# Shaping a minibinder for a Tenacibaculum LTXXQ motif protein

An isoleucine at the start of a target helix sits against three hydrophobic side chains of the starting binder. The target is an LTXXQ motif family protein from Tenacibaculum, possibly a single domain of it, and the binder has 79 residues in three helices. All structures and binding changes here are computed, not measured.

Target sequence: MKRIVLLTTLCLLTFKVNAQRGPGNPKIKAFKIAFITEKLNLNETEAAKFWPIYNKFEDTNLSLIQKEKKEIRKKVKEAGGIEKISDKEAETYLSKLQEVRKALYDNKIQFHNSLIEFLPAKKILLLEIAEHEFNRRLMERLKNRRMERRR

Starting binder, the first running best: MNEEEFEEGYELFQEYMDILEEIFEEKLPDNDEDMDRAVALFIYYFNQFVDAFEDFEDGEISLEEFKEILEELMFLYIQ

Predicted starting complex, target first:
């Protein structure tokens, strides 16, 4: 029993450390940065200008998405779901939703306008394509990890 | 930290990561805009969970502090 526990503990420590620090398990943000940098073929000067603008764009987007979640989705859930709110309350939530969607759109336009100052329109369009491709690859990576864990 | 504390923290981390991925997959929308927003939230919280575990693994936070952070992050994500 003690030998089995010791061997099991040693294997778990070795396996856990290797699995956590394996070449295929970087932080998702670091994976996204590497993917976009390579896809757009950003040189050092372009990358130095691009990433602060991109990060600000993402931070603003996240703030808006969290605002929608907190002020609309959470509130409806706390009321007991859509069937428990009045049409008047729903009109208020629809108005807030449209405000958030407009702000998301305006943020994207401002982002593109900032990039056009130093990036060709072709790279900006490629960024849009690359973001959707990254999302697909992320989904595949997560699905594969779950299959490995279930085994 | 001792082996028992590390093992407990690692098991908790794996449980929370599984729950995070399950919630994300259950709530996957069928349009590109909602998908992009869902992915942005998932990436943000995924990285926060990983950062917390790295702090725990490096000994910068205790097992109890790590548990509190995991609970807070999951609460914020589920909201």
């Amino acid at each position: 029993m003690k030998r089995i526990v010791l061997l099991t503990t040693l294997c778990l420590l070795t396996f856990k450390v290797n699995a956590q620090r394996g070449p295929g398990n970087p932080k998702i943000k670091a994976f996204k940065i590497a993917f976009i940098t390579e896809k757009l073929n950003l040189n050092e000067t372009e990358a130095a200008k691009f990433w602060p603008i991109y990060n600000k764009f993402e931070d603003t987007n996240l703030s808006l998405i969290q605002k929608e979640k907190k002020e609309i989705r959470k509130k409806v859930k706390e009321a007991g779901g859509i069937e428990k709110i009045s049409d008047k309350e729903a009109e208020t939530y629809l108005s807030k939703l449209q405000e958030v969607r407009k702000a998301l759109y305006d943020n994207k336009i401002q982002f593109h306008n900032s990039l056009i100052e130093f990036l060709p329109a072709k790279k900006i369009l490629l960024l849009e394509i690359a973001e959707h491709e990254f999302n697909r690859r992320l989904m595949e990576r997560l699905k594969n990890r779950r299959m490995e864990r279930r085994r | 930290m001792n082996e028992e504390e590390f093992e407990e923290g690692y098991e908790l981390f794996q449980e929370y990561m599984d729950i995070l991925e399950e919630i994300f997959e259950e709530k996957l929308p069928d349009n590109d805009e909602d998908m992009d927003r869902a992915v942005a939230l998932f990436i943000y919280y995924f990285n926060q969970f990983v950062d917390a575990f790295e702090d725990f693994e490096d000994g910068e936070i205790s097992l109890e502090e790590f548990k509190e952070i995991l609970e807070e992050l999951m609460f914020l994500y589920i909201q």

Each step edits the binder and is compared with the running best.

## Step 1: Leu41Met + Tyr45Ile + Ile78Leu

On binder helix 2, Leu41 rests against target Leu62, Ile65 and Gln66, and Tyr45 hydrogen-bonds to that glutamine. Ile78 has no steady contact. The substitutions reduce predicted affinity and are discarded. No reliable pose emerges. Isoleucine cannot supply tyrosine's hydrogen bond, but any of the edits could be responsible.

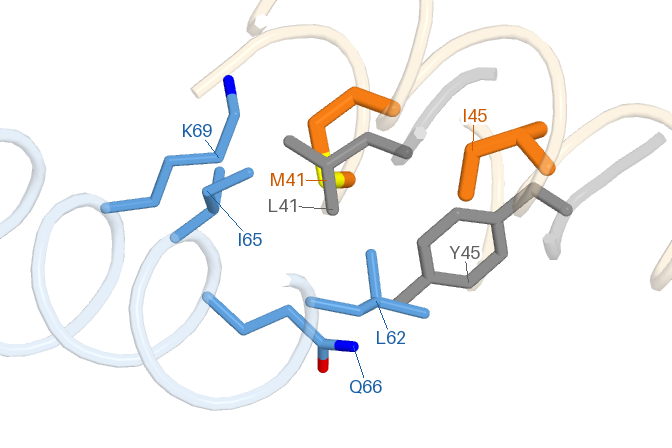
Leu41Met and Tyr45Ile near target Leu62, Ile65, Gln66 and Lys69, with old side chains gray, new ones orange and target residues blue. These views use one predicted model apiece and draw its polar contacts as dashes; the discussion ignores those that don't recur across predictions.

## Step 2: Glu7Arg

Glu7, on helix 1, makes no lasting target contact. All told, the variant is predicted to bind more weakly and is dropped. Its pose is uncertain, and contacts offer no explanation, though added positive charge may suit this basic site poorly.

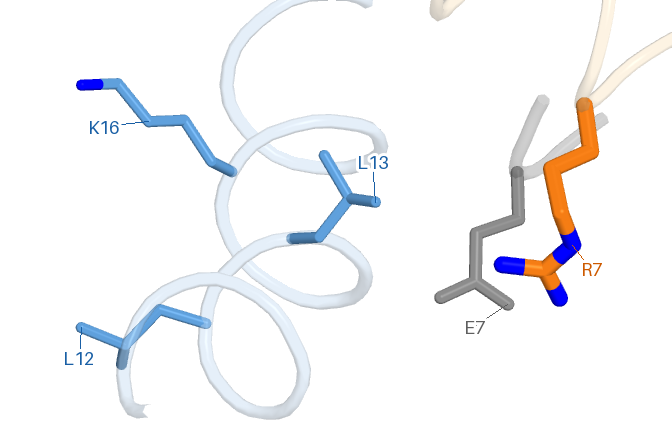
Glu7Arg with target Leu12, Leu13 and Lys16.

## Step 3: Asn47Asp

Asn47, on helix 2, lies against target Lys27 and hydrogen-bonds to the backbone of target Ile28. The model says the edit greatly strengthens the interface, making this the running best.

Asp47 packs against both residues and hydrogen-bonds to the target backbone at Ile28 and Lys29. Backbone NH groups are exposed where a helix begins, so the carboxylate probably caps this one, with the neighboring lysines favoring its charge.

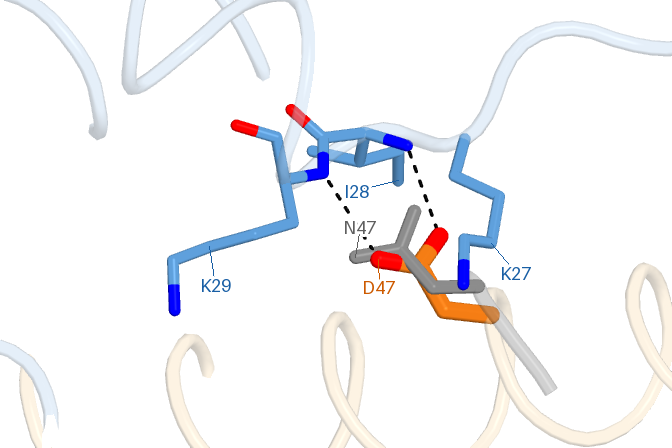
Asn47Asp with target Lys27, Ile28 and Lys29.

## Step 4: Phe13Leu + Phe46Tyr + Asp47Lys

Phe13 touches target Asn25, Phe46 touches target Ile28, and Asp47 holds the backbone bonds just described. Carrying these edits, the binder is expected to attach far less firmly, so they are abandoned. No dependable pose remains. Lys47 is the likeliest cause, although untested alone: it cannot accept those bonds and brings positive charge toward two lysines.

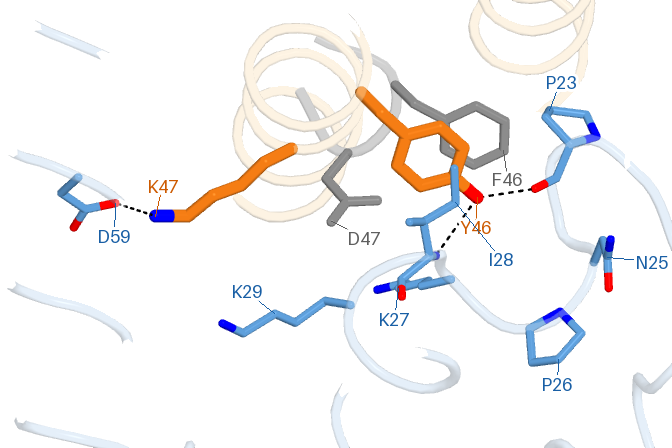
Phe46Tyr and Asp47Lys beside target Lys27, Ile28 and Lys29.

## Step 5: Glu22Asp

Glu22, on helix 1, only grazes target Arg146. Predicted binding stays about where it was, and the edit is not kept. Asp22 forms a salt bridge with target Arg149, which may add little on a surface already rich in charge pairs.

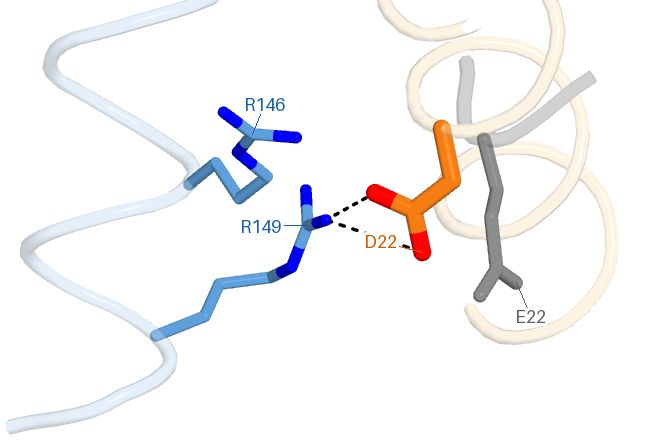
Glu22Asp with target Arg146 and Arg149.

## Step 6: Met35Phe

Met35, early in helix 2, packs against target Met139. The substitution is essentially neutral for predicted affinity, so Met35 stays. The ring reaches target His132, Asn135 and Arg136 as well as Met139, yet the broader contact brings no clear gain.

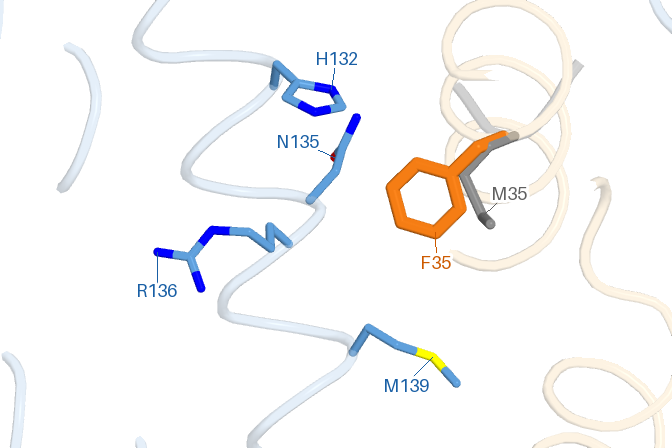
Met35Phe with target His132, Asn135, Arg136 and Met139.

## Step 7: Glu21Ser

Glu21, on helix 1, leans on target Leu142 and pairs with target Arg145. Overall, the variant binds much the same in prediction and is set aside. Serine loses the salt bridge and scarcely reaches Leu142. New contacts from binder Asp18 and Glu25 may compensate.

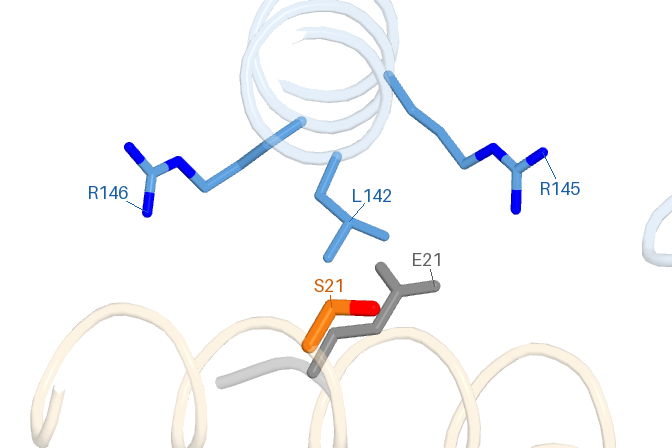
Glu21Ser with target Leu142, Arg145 and Arg146.

## Step 8: Asp51Ser

Asp51, on helix 2, forms a salt bridge with target Lys27. The model leaves the interface about as strong, and the running best stands. Ser51 hydrogen-bonds to the same lysine, suggesting that a neutral polar partner suffices.

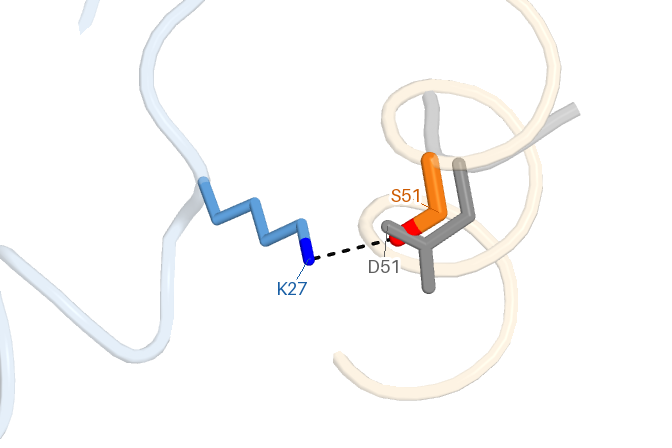
Asp51Ser with target Lys27.

## Step 9: Phe24Leu + Asp30Glu + Met35Phe

Phe24, on helix 1, covers target Met139 and Leu142. Met35 also meets Met139, while loop residue Asp30 has no stable contact. With these edits, the binder should attach about as firmly, by prediction, and none is retained. Leu24 loses Leu142, Glu30 finds no partner and Phe35 spreads as before, so loss and gain may cancel.

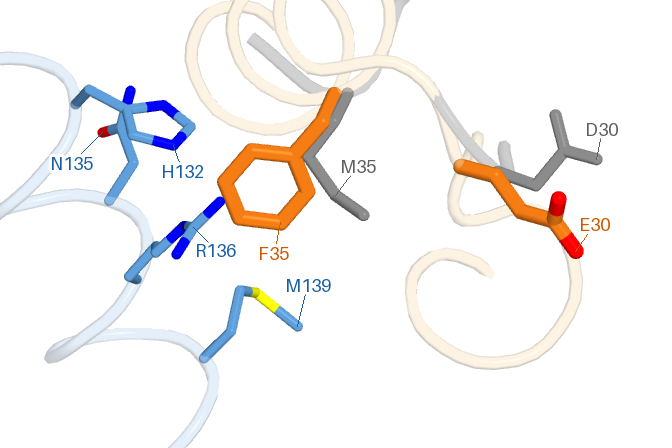
Met35Phe and Asp30Glu, with target His132, Asn135, Arg136 and Met139.

## Step 10: Phe24Arg + Phe53Met + Leu76Asp

Phe24 rests on target Met139 and Leu142, and Phe53 on target Asn25. Leu76, on helix 3, bonds through its backbone to target Lys69. Computed binding holds roughly level, and the running best is unchanged. Arg24 keeps only Met139, and Met53 hardly reaches Asn25. Asp76 preserves the backbone bond, which needs no particular side chain.

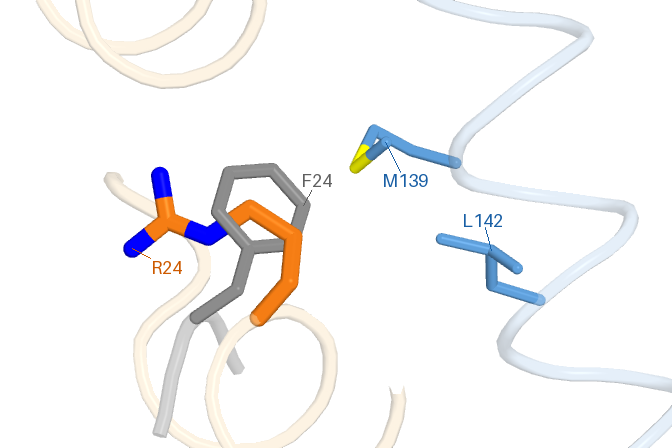
Phe24Arg with target Met139 and Leu142.

## Step 11: Glu25Leu + Asp30Glu + Phe46Tyr

Glu25, on helix 1, packs and forms a salt bridge with target Arg146. Asp30 has no partner, and Phe46 contacts target Ile28. These substitutions enhance predicted affinity, and all three enter the running best.

Leu25 nestles against target Leu142, Lys143 and Arg146, whose long side chains offer nonpolar surface despite their charged tips. Tyr46 still meets Ile28, Glu30 remains free, and binder Glu22 pairs with target Arg150. The leucine's packing is a plausible cause, but it is not isolated.

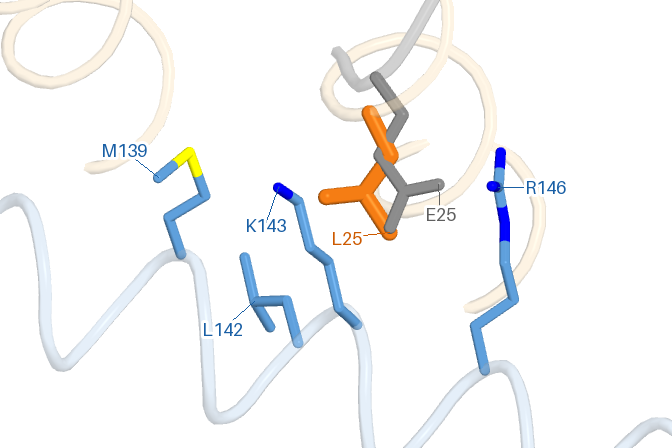
Glu25Leu with target Met139, Leu142, Lys143 and Arg146.

## Step 12: Met35Phe

The edit returns on the updated binder, where Met35 contacts target Met139. All told, this variant is predicted to bind more strongly, and it becomes the running best.

Phe35 again spans target His132, Asn135, Arg136 and Met139, while binder Asp32 and Asp36 settle against His132. Similar contacts gave no gain in steps 6 and 9, so the benefit seems to depend on the edits from step 11. Leu25, on the same target helix, may help seat the ring.

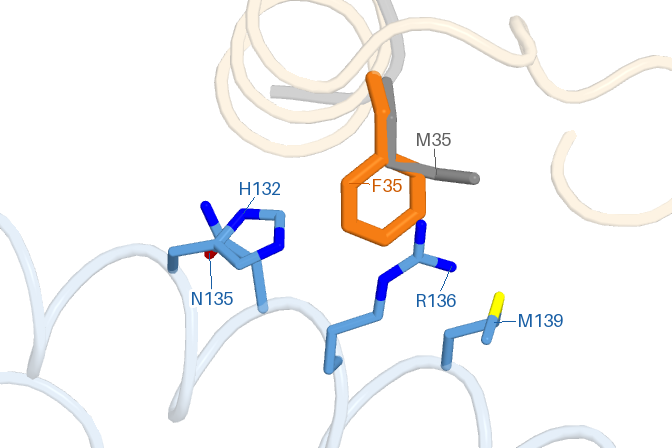
Met35Phe with target His132, Asn135, Arg136 and Met139.

## Step 13: Phe6Tyr + Glu21Ser + Ala40Asn

Phe6 has no steady contact. Glu21 touches target Leu142 and now pairs with Arg145 and Arg149, while Ala40, on helix 2, brushes target Leu62 and Ile65. The model says the edits greatly weaken the interface, and they are discarded.

No trustworthy pose results. Ser21 was tolerated on an earlier binder, so suspicion falls on Asn40, a larger, polar residue facing nonpolar ones. The other edits cannot be excluded.

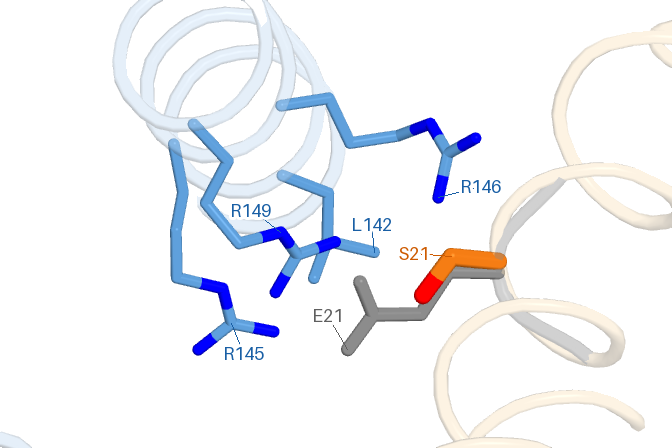
Glu21Ser, with the variant laid onto the earlier design's pose, near target Leu142, Arg145, Arg146 and Arg149.

## Step 14: Tyr10Lys + Phe53Asp + Leu76Gln

Tyr10 and Phe53 both rest on target Pro23, in a loop, and the Leu76 backbone bonds to target Lys69. The edited binder is expected to hold with similar firmness and is not adopted. Both proline contacts vanish while Gln76 keeps the backbone bond, suggesting that packing on this proline contributes little.

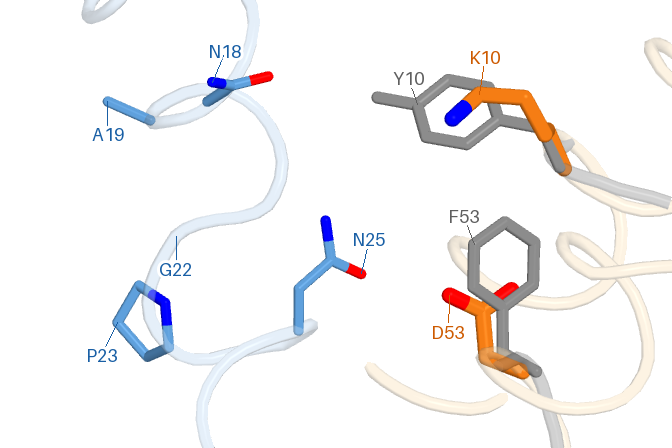
Tyr10Lys and Phe53Asp near target Gly22, Pro23 and Asn25.

## Step 15: Phe35Tyr + Tyr46Phe + Phe53Leu

Phe35 lies across target His132, Asn135, Arg136 and Met139. Tyr46 meets target Ile28, and Phe53 target Pro23. Predicted binding goes down, so the edits are dropped.

Tyr35 hydrogen-bonds to the Asn135 backbone and keeps Met139, but loses His132 and Arg136. Binder Asp32 and Asp36 also stop packing on His132. Phe46 retains Ile28, and Leu53 shifts to target Asn25. The hydroxyl at 35 may displace the ring, though losing the one at 46 could also matter.

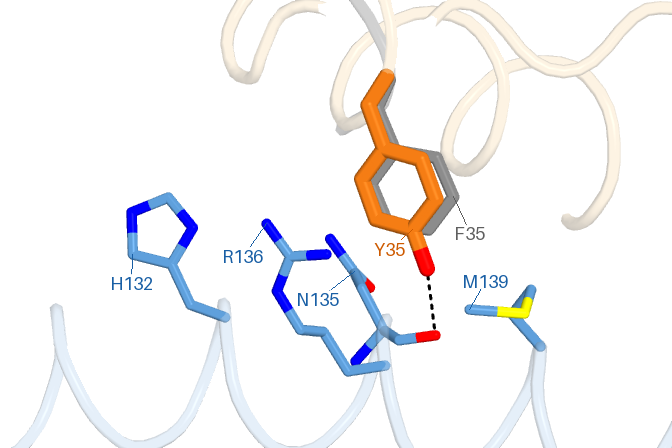
Phe35Tyr with target His132, Asn135, Arg136 and Met139.

## Step 16: Phe75Glu

Phe75, on helix 3, makes no persistent target contact. The substitution has little effect on predicted affinity and is not kept. Glu75 also finds no partner, which probably explains the tolerance.

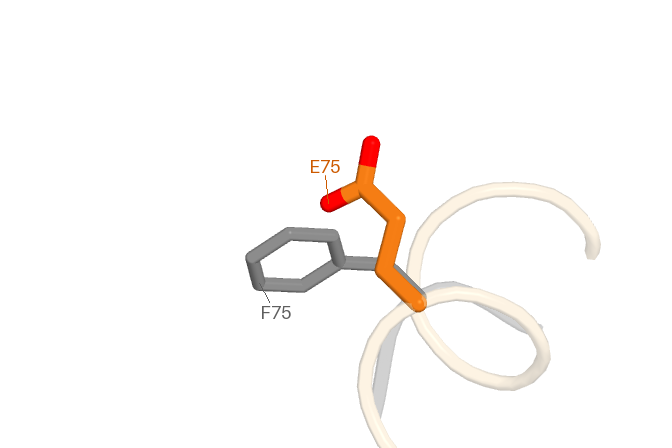
Phe75Glu, with no target residue close enough to draw.

## Step 17: Phe49Met

Phe49 sits on helix 2 without steadily touching the target. On balance, the variant's modelled binding is comparable, and Phe49 stays. Methionine likewise lies outside the interface, so little change is unsurprising.

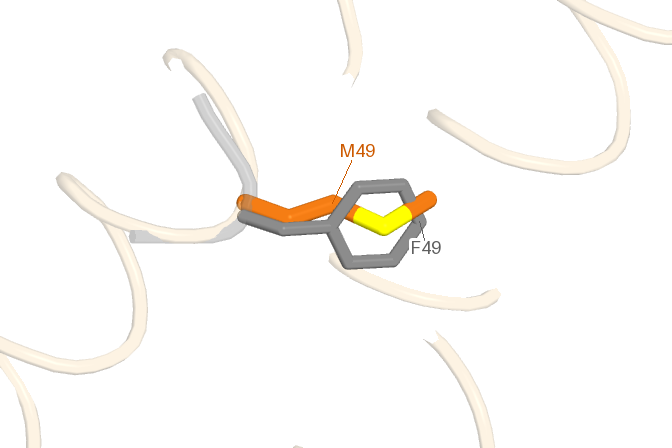
Phe49Met, with no target residue close enough to draw.

## What the target wants from a binder

The overall best comes from step 12 and carries Glu25Leu + Asp30Glu + Met35Phe + Phe46Tyr + Asn47Asp. It is predicted to bind far better than the start, with a confidently modelled interface.

Final binder: MNEEEFEEGYELFQEYMDILEEIFLEKLPENDEDFDRAVALFIYYYDQFVDAFEDFEDGEISLEEFKEILEELMFLYIQ

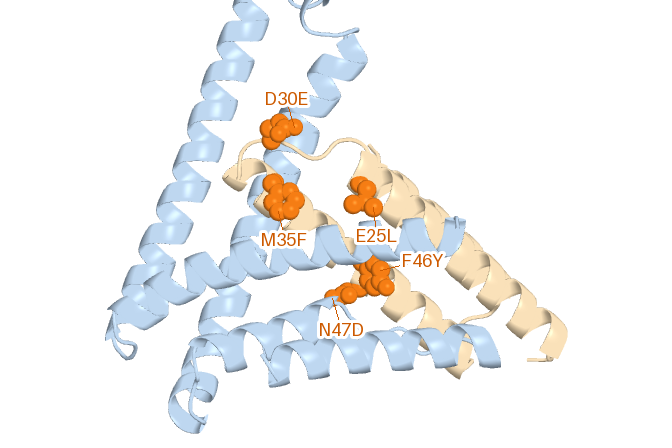
The final complex, target pale blue and binder pale orange, with side chains that differ from the start as orange spheres.

Above all, the predictions favor aspartate at binder position 47, facing the backbone of target Ile28 and Lys29. Binder Phe42, Ile43 and Tyr46 supply nonpolar packing around Ile28. Along the target helix from His132 to Arg146, the favored combination is leucine at binder position 25 and phenylalanine at 35, bordered by acidic residues that pair with the target's arginines. Binder Leu41 and Tyr45 are worth preserving opposite target Gln66.

Binder positions 22, 24, 49, 51, 53, 75 and 76 appear more forgiving. The predictions discourage arginine at 7 and, less certainly because each came with other edits, lysine at 47, asparagine at 40 and tyrosine at 35.